The surface covered by this antibody Fv lies on PrgN, a replication control protein from Enterococcus. It is mostly helical, mixing charged and hydrophobic side chains, and includes short loops whose backbone is available for hydrogen bonds. Every structure and binding effect described here is predicted by computation, and none has been measured.

Target sequence: MTINTYVYPHPINVFVIRDLGVSLDRLCELYGFKQSTVASWIHRDRRIESLPVSFIHSLSLASSRSMNTVYSRLLALQDEYDKQLEKNKKKEKERLEDVAEAIPLKETLD

Starting design: VH: QVQLQESGPGLVKPSETLSLTCTVSGFSIIYFAWHWVRQAPGKGLEWLGVINFFGFTNYNTPFTSRLTISVDTSKNQFSLKLSSVTAADTAVYYCARSFDDIIDHWGQGTLVTVSS VL: EIVLTQSPDFQSVTPKEKVTITCRASQSVSSYLHWYQQKPDQSPKLLIKHASTLLSGIPSRFSGSGSGTDFTLTINSLEAEDAATYYCQQVFYTPLTFGQGTKLEIK

Predicted complex (target, then binder):
Amino acid sequence: MTINTYVYPHPINVFVIRDLGVSLDRLCELYGFKQSTVASWIHRDRRIESLPVSFIHSLSLASSRSMNTVYSRLLALQDEYDKQLEKNKKKEKERLEDVAEAIPLKETLD
Amino acid sequence: QVQLQESGPGLVKPSETLSLTCTVSGFSIIYFAWHWVRQAPGKGLEWLGVINFFGFTNYNTPFTSRLTISVDTSKNQFSLKLSSVTAADTAVYYCARSFDDIIDHWGQGTLVTVSS
Amino acid sequence: EIVLTQSPDFQSVTPKEKVTITCRASQSVSSYLHWYQQKPDQSPKLLIKHASTLLSGIPSRFSGSGSGTDFTLTINSLEAEDAATYYCQQVFYTPLTFGQGTKLEIK
């Protein structure tokens, strides 16, 4: 079942693309990471707590922030990401409950 | 002690490029992030953008097509260029230093007037 | 863009009274909010970082609280030297944004 919802960006995307203002590809090239590896972390919702320390260190250098600040910021972004995912799941659950009660076929086709 | 000093022309004609330099003394610009913030007369603070040591920049949305921030590590300076200026760009311009997203030092500020 | 709305825009205050200034963010900025003081013809001065951490050398009558979307700067016993404009700033998302400012004057 596929419902068209908005997904908030992963904390890595927010930090690199929005906060640093650089493409993920460019960051990976600079610090010797494979873009495909980092993209896989994002796609699979890898927890910030499980990121390699070397990646956190690279973000620290790139952002003019201590490693503790980078890690704490990524965890804060993860908390906001998790909250938005729960809101999206709640809206989807409510929508499915409405469909079951009202049987509105049109809303499930878009 | 870290000191920041803005310099550049105080008067710029409309449609021209506003160009400012921030000279950093008492500390190297390496390892810090460097900001430009402006304040129109009688108005609030407006963040323009930032450059870090590695040359990564981020600009406030209205300025992305007109603003360039650059760094010259050999001179311990960073610079602002704002193209196609209008009277709305008249402001006091501040350079500033940050680490850990905390701006801990501000320049004195320099008034730039955009007028014919 | 995160919009920060301060309240009030302006306040005339009697010395020794408690002053409360609020800052409301259009969406959560966690605790990544700073407070600045700016006196006429001067550069801004950082008072409080991360919502509640008072900078070294800032009088203890200043305090900050809040997280998420609602933040407060408090001056517990106003002194004449506290007449200034106060700005909140969020640094959680780019672009970094400032509140519109709150001007305090002494009655």

Residues are numbered sequentially along each chain, not by an antibody scheme. At the start, heavy-chain CDR-H2 lies against target Arg18, Asp19, Val22, Leu30 and Ala62, while CDR-H3 follows the target loop from Ser64 to Ser66 and reaches Thr69 and Arg73. Light-chain CDR-L3 meets target Asp19, Arg73 and Ala76. Each variant is built from and compared with the reference, meaning the best design so far.

## Variant 1: heavy-chain Ser98His

Heavy-chain Ser98His, in CDR-H3, is predicted to be severely damaging. The serine has no stable contact with the target, and with histidine the complex cannot be modelled reliably. The larger ring may be hard to accommodate in this setting, though no contact shows this. The starting design remains the reference.

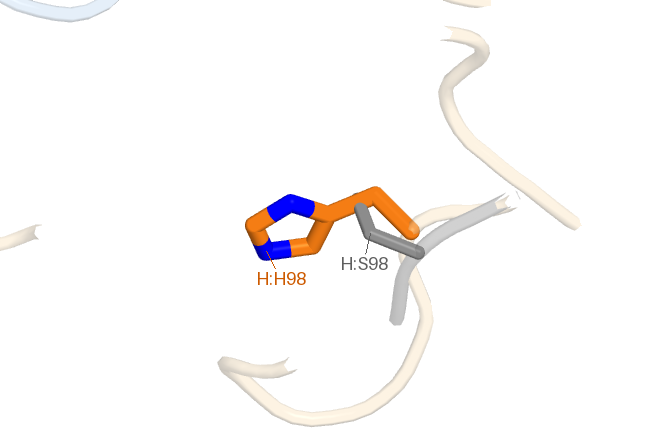
Heavy-chain Ser98His is overlaid on the reference pose, with the old side chain gray and the new one orange; target residues, blue in close-ups, are too distant to appear here. Only one of the repeated predictions is pictured each time, with dashes for its possible hydrogen bonds; only those that persist from model to model count as bonds in the text.

## Variant 2: heavy-chain Phe56Arg

Heavy-chain Phe56Arg, in CDR-H2, scores about level with the reference and is not kept. Phenylalanine rests against target Val22, Leu30 and Ala62. Arginine, in a different binding pose, hydrogen-bonds to the backbone of target Arg18 and lies along Leu20 and Gly21. One set of contacts apparently offsets the other.

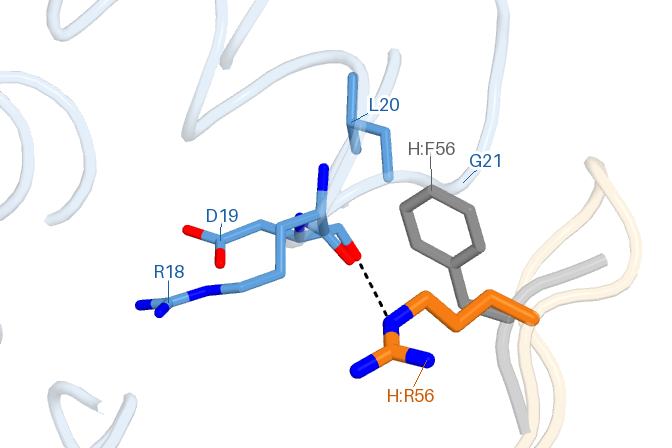
Heavy-chain Phe56Arg appears with target Arg18 through Gly21, the old binder overlaid on the new pose.

## Variant 3: heavy-chain Asn52Tyr

Heavy-chain Asn52Tyr, in CDR-H2, far outperforms the reference in silico and is carried forward. Asparagine's hydrogen bond to the backbone of target Ala62 gives way to packing against target Leu20 and Ser63. Elsewhere, the heavy-chain Ala33 backbone bonds to target Ser64, heavy-chain Phe56 reaches target Leu27, and light-chain Tyr93 meets target Arg18. The broad ring seems to help seat both chains.

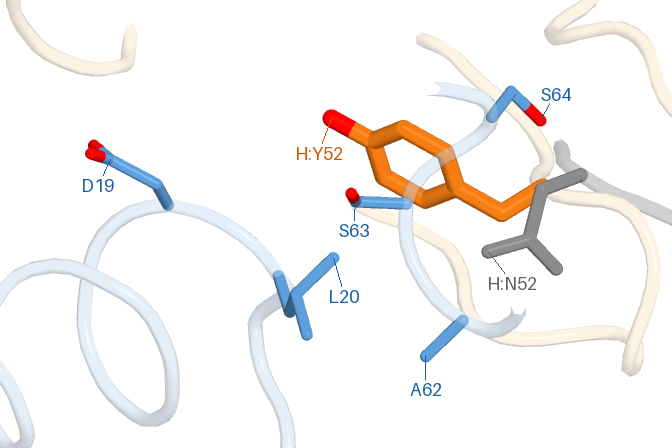
Heavy-chain Asn52Tyr is shown with target Leu20, Ala62 and Ser63.

## Variant 4: heavy-chain Asn58Asp/light-chain Thr94Ile

Heavy-chain Asn58Asp/light-chain Thr94Ile is computed to be highly unfavorable and is dropped. Both original residues, in CDR-H2 and CDR-L3, hydrogen-bond to target Arg18 and Asp19. The new aspartate only grazes this stretch, plausibly because it lacks asparagine's hydrogen-bond donor, and isoleucine holds Arg18 alone. The salt bridge from heavy-chain Asp101 to target Arg73 also disappears. The pairing leaves each replacement's share unresolved.

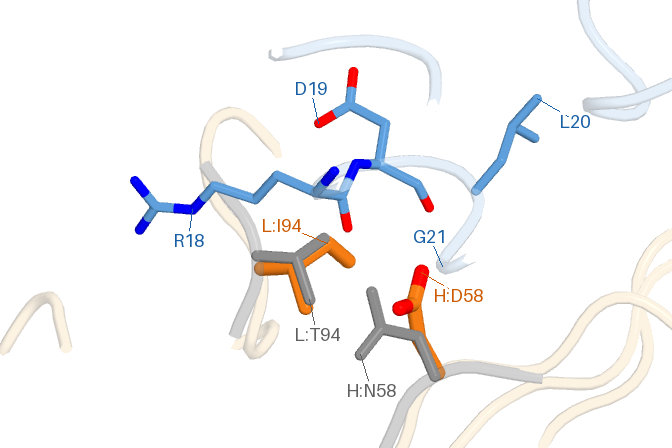
Heavy-chain Asn58Asp/light-chain Thr94Ile is drawn beside target Arg18 through Gly21.

## Variant 5: heavy-chain Tyr52Leu

Heavy-chain Tyr52Leu scores far below the reference, so tyrosine stays. Leucine still touches target Ser63 but misses Leu20, and bonds from other binder residues to target Asp19 and Arg73 are lost. Hydrophobicity alone appears insufficient without the reach and flat face of the ring.

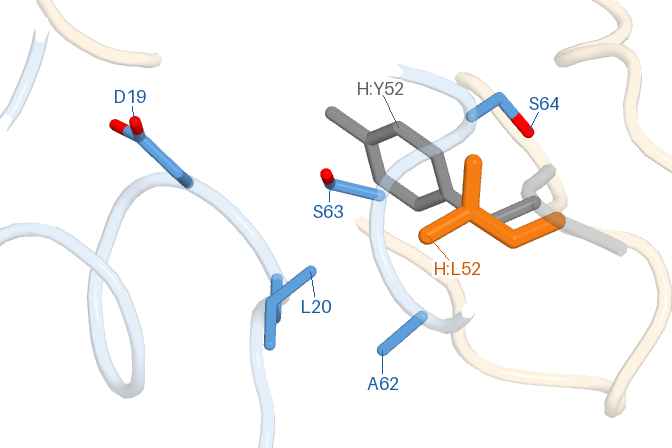
Heavy-chain Tyr52Leu is shown with target Asp19, Leu20 and Ser63.

## Variant 6: light-chain Phe92Leu

Light-chain Phe92Leu, in CDR-L3, is expected to hurt and is set aside. The backbone hydrogen bond to target Arg73 survives, but packing against target Ala76, Leu77 and Glu80 does not. Leucine is probably too small to cover that face of the helix.

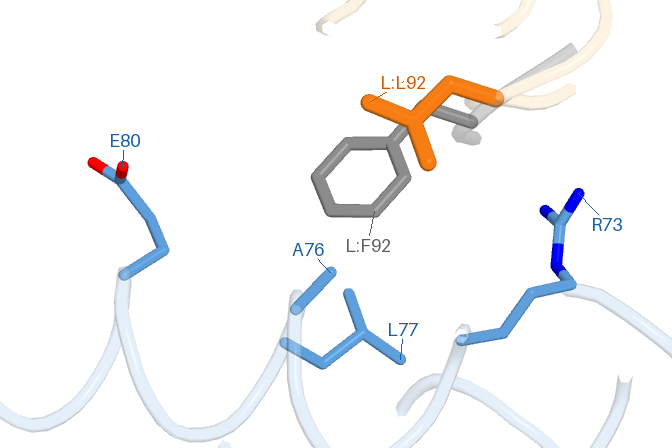
Light-chain Phe92Leu appears with target Arg73, Ala76, Leu77 and Glu80.

## Variant 7: heavy-chain Asp100Glu/light-chain Tyr93Glu

Heavy-chain Asp100Glu/light-chain Tyr93Glu underperforms badly in silico and is discarded. In the reference, the CDR-H3 aspartate hydrogen-bonds to target Ser64, Ser66 and Thr69, and the CDR-L3 tyrosine lies against target Val14, Arg18 and Leu77. The variant yields no trustworthy arrangement of the complex. Lengthening a closely fitted acid, putting charge on a partly hydrophobic patch, or both could be responsible.

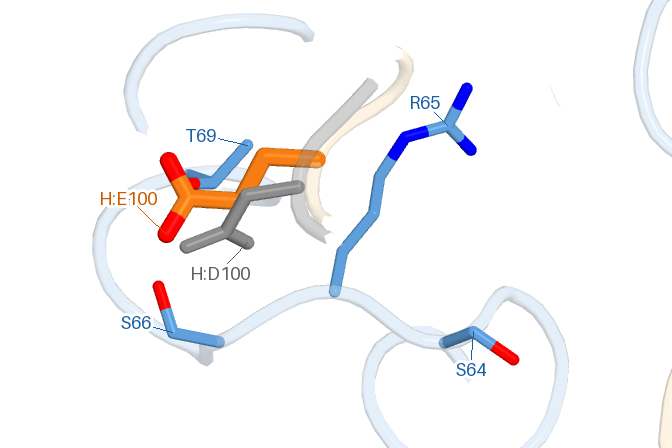
Heavy-chain Asp100Glu is overlaid on the reference pose beside target Ser64, Arg65, Ser66 and Thr69.

## Variant 8: heavy-chain Ser98His

Heavy-chain Ser98His, now made alongside heavy-chain Tyr52, is predicted to be advantageous and joins the reference. Serine only brushes target Ser64, whereas histidine hydrogen-bonds to and leans against target Arg65. Light-chain Tyr32 gains a bond to the target Ser72 backbone, although CDR-H1 backbone bonds to target Ser64 are lost. The contrast with variant 1 suggests that the tyrosine positions the binder so that histidine can find a partner.

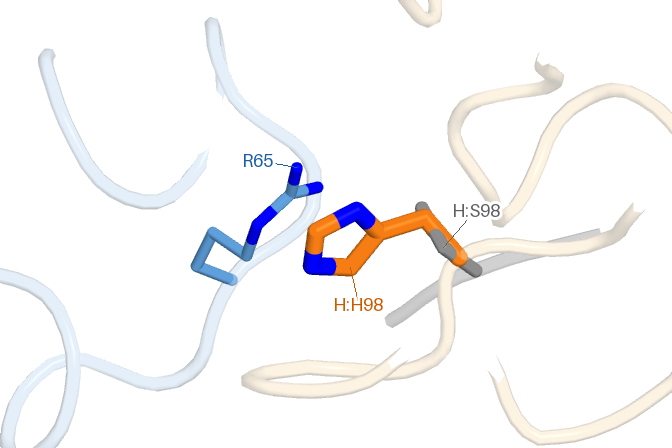
Heavy-chain Ser98His is shown with target Arg65.

## Variant 9: light-chain Thr94Ile

Light-chain Thr94Ile alone is predicted to be tolerated, with no clear gain, and threonine stays. Isoleucine keeps the backbone hydrogen bond to target Arg18 and substitutes packing for threonine's side-chain bond. This points toward heavy-chain Asn58Asp as the problem in variant 4, although the reference has since changed.

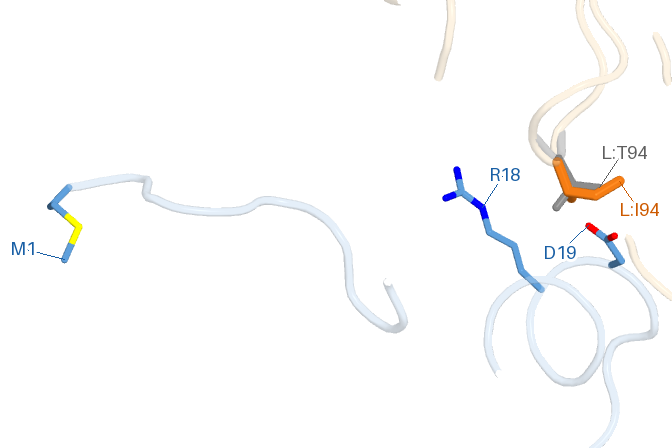
Light-chain Thr94Ile is drawn with target Met1, Arg18 and Asp19.

## Variant 10: heavy-chain Ala33Trp/Asn58His

Heavy-chain Ala33Trp/Asn58His is expected to hurt greatly and is not retained. The CDR-H1 alanine sits at the edge of target Ser64, and the asparagine bonds to the target Arg18 backbone. With both replaced, the binder cannot be placed with confidence. Crowding is plausible, but cannot be assigned to either ring.

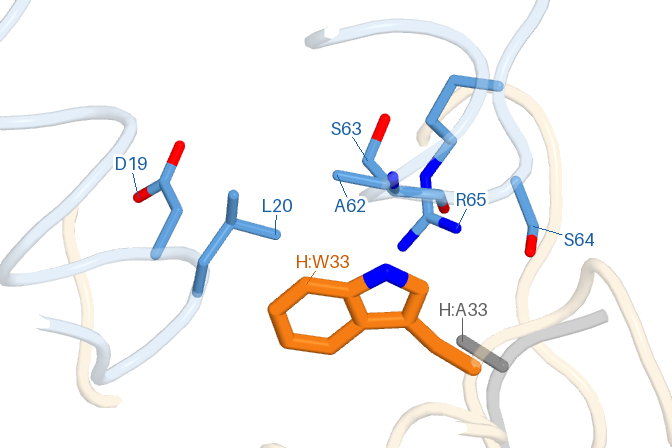
Heavy-chain Ala33Trp is overlaid on the reference pose near target Asp19, Leu20 and Ala62 through Arg65.

## Variant 11: heavy-chain Phe53Pro/light-chain Leu96Tyr

Heavy-chain Phe53Pro/light-chain Leu96Tyr is computed to be favorable, and both replacements are carried forward. In CDR-H2, proline nestles against target Ser64, which phenylalanine scarcely reaches. In CDR-L3, tyrosine hydrogen-bonds to target Arg65, where leucine has no lasting contact. The heavy-chain Tyr31 backbone also gains a bond to target Ser64. Both changes engage the same target loop, and neither can take sole credit.

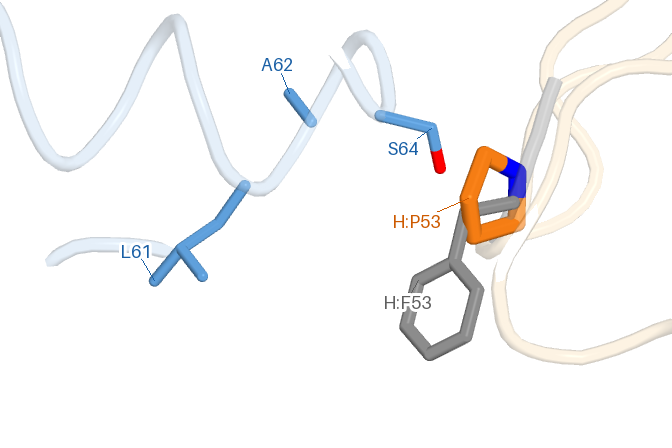
Heavy-chain Phe53Pro appears with target Leu61, Ala62 and Ser64.

## Variant 12: heavy-chain Asp100Gly/light-chain Tyr93Phe

With heavy-chain Asp100Gly/light-chain Tyr93Phe, the design scores far below the reference and is dropped. Glycine forfeits the hydrogen bonds to target Ser66 and Thr69. Phenylalanine preserves the packing against target Val14, Arg18 and Leu77 and adds target Tyr8. The contacts cast suspicion on glycine, but this pair does not isolate it.

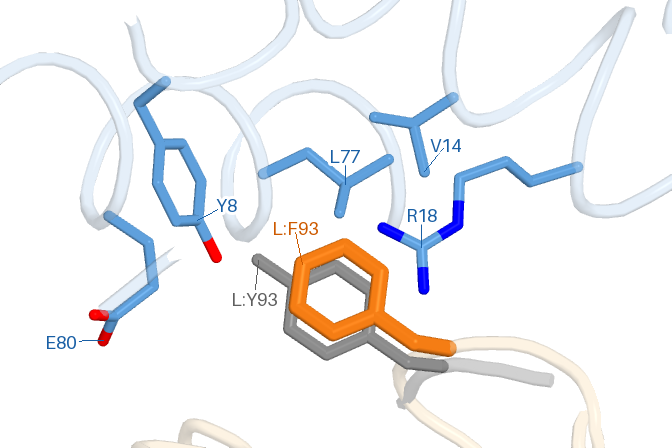
Light-chain Tyr93Phe is shown with target Tyr8, Val14, Arg18 and Leu77.

## Variant 13: light-chain Tyr32Gln

Light-chain Tyr32Gln, in CDR-L1, underperforms in silico and is not kept. Tyrosine lies against target Arg73 and Ala76 and bonds to the Arg73 backbone, while glutamine makes no persistent contact. A flexible polar side chain seems a poor substitute on this helix.

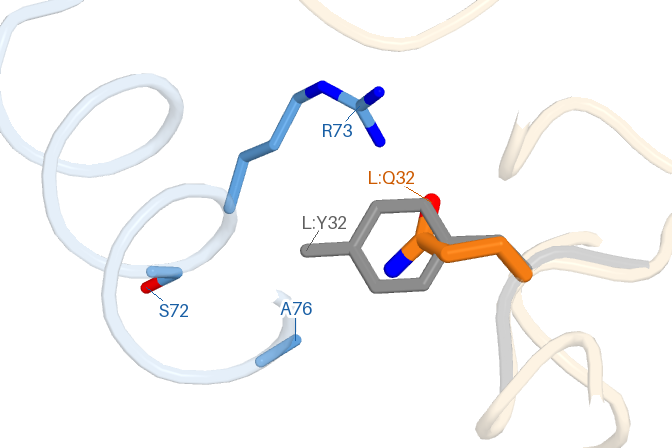
Light-chain Tyr32Gln is drawn beside target Ser72, Arg73 and Ala76.

## Variant 14: light-chain Tyr32Phe

Light-chain Tyr32Phe is computed to be roughly neutral, leaving the reference unchanged. Removing the hydroxyl removes the hydrogen bond, yet the ring still covers target Arg73 and Ala76. Read with the glutamine result, this suggests that aromatic packing matters more here than the bond.

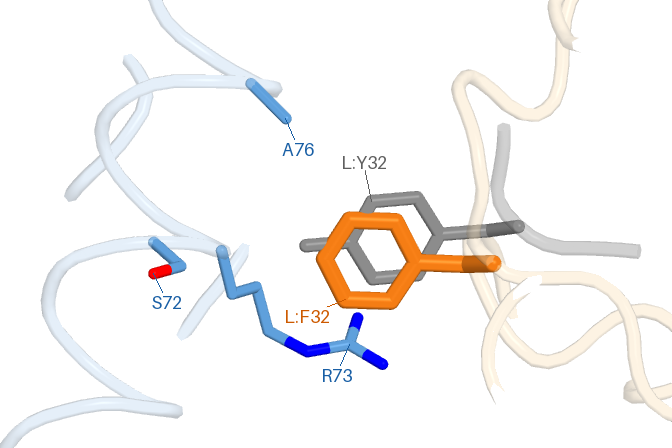
Light-chain Tyr32Phe is drawn beside target Ser72, Arg73 and Ala76.

## Variant 15: heavy-chain Pro53Gly

Heavy-chain Pro53Gly scores about the same as the reference, which keeps proline. Contact with target Ser64 fades and the heavy-chain Tyr31 bond to it is lost, while heavy-chain Tyr52 gains packing against target Asp19. Proline's rigidity and contact therefore appear dispensable.

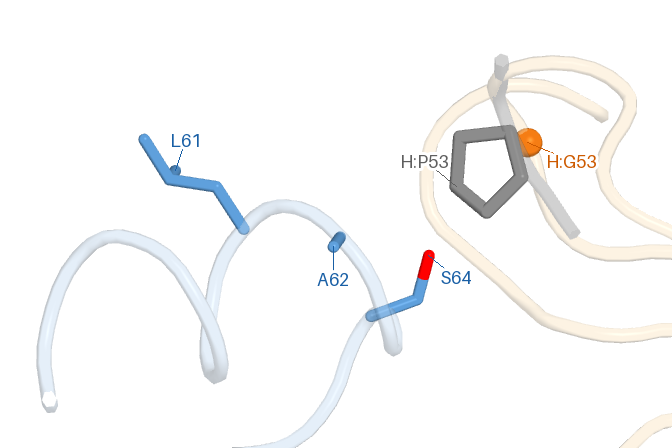
Heavy-chain Pro53Gly appears with target Leu61, Ala62 and Ser64.

## Variant 16: heavy-chain Asp100Gly

On its own, heavy-chain Asp100Gly is predicted to be severely damaging, so aspartate stays. A backbone hydrogen bond to target Arg65 replaces the carboxylate's bonds to target Ser66 and Thr69, apparently without compensating for them. This replacement would be enough to account for variant 12.

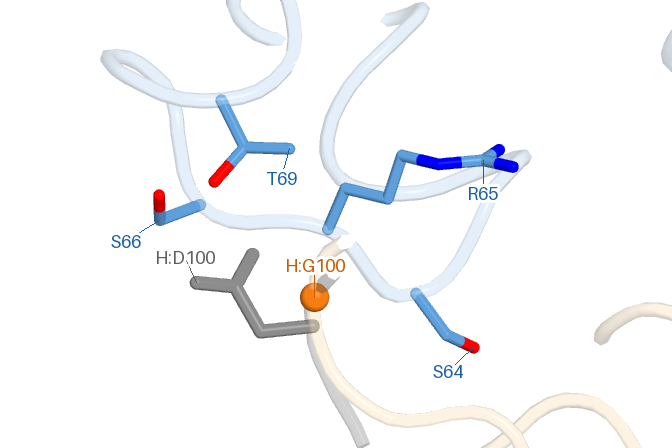
Heavy-chain Asp100Gly is shown with target Ser64, Arg65, Ser66 and Thr69.

## Variant 17: light-chain Phe92Leu

Light-chain Phe92Leu, made on the current reference, is computed to be highly unfavorable and is discarded. Phenylalanine still spans target Ala76, Leu77 and Glu80, and with leucine no reliable complex emerges. The direction matches variant 6, but the contacts do not explain the larger penalty.

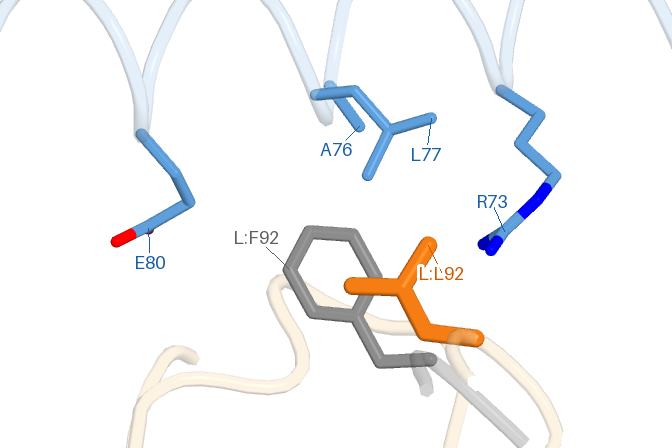
Light-chain Phe92Leu is overlaid on the reference pose with target Arg73, Ala76, Leu77 and Glu80.

## Variant 18: light-chain Ser30Leu

Light-chain Ser30Leu, in CDR-L1, scores far below the reference and is not adopted. Leucine presses against target Ala76 and Glu80, which serine only skims. However, light-chain Ser28 loses its bond to target Glu80, light-chain Tyr32 its bond to target Arg73, and light-chain Phe92 its contact with target Ala76. The added bulk seems to displace its neighbors.

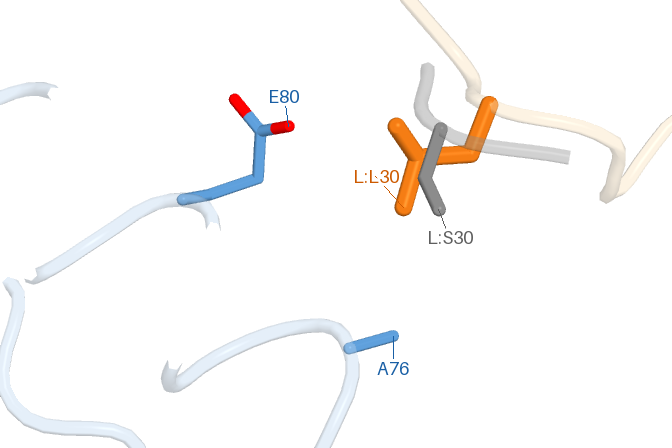
Light-chain Ser30Leu appears with target Ala76 and Glu80.

## What the target favors

The best design carries heavy-chain Asn52Tyr/Phe53Pro/Ser98His and light-chain Leu96Tyr. It far outperforms the start in silico, and its interface is modelled with confidence.

Final design: VH: QVQLQESGPGLVKPSETLSLTCTVSGFSIIYFAWHWVRQAPGKGLEWLGVIYPFGFTNYNTPFTSRLTISVDTSKNQFSLKLSSVTAADTAVYYCARHFDDIIDHWGQGTLVTVSS VL: EIVLTQSPDFQSVTPKEKVTITCRASQSVSSYLHWYQQKPDQSPKLLIKHASTLLSGIPSRFSGSGSGTDFTLTINSLEAEDAATYYCQQVFYTPYTFGQGTKLEIK

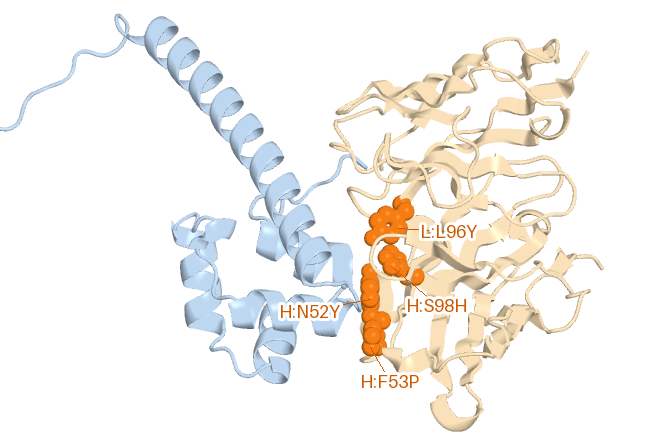
The final complex is shown with the target pale blue, the binder pale orange and the side chains that differ from the start as orange spheres.

The predictions favor aromatic rings at heavy-chain 52, against target Leu20 and Ser63, and at light-chain 32 and 92, along the target helix from Arg73 to Glu80. Light-chain Tyr93 adds a ring over target Val14, Arg18 and Leu77, though it is never varied alone.

Among polar contacts, they favor heavy-chain Asp100 bonding to target Ser66 and Thr69, and probably the neutral amide of heavy-chain Asn58 at the backbone of target Arg18 and Asp19. Light-chain Tyr96 supplies the final bond to target Arg65. Heavy-chain His98 is predicted to help once heavy-chain Tyr52 is present, although it has no steady target contact in the final model.

Heavy-chain 53 and 56 and light-chain 94 show some latitude. The predictions argue against leucine at heavy-chain 52 or light-chain 92, glutamine at light-chain 32, loss of the heavy-chain Asp100 side chain, and bulk at light-chain 30, where a small residue appears to leave room for neighboring contacts.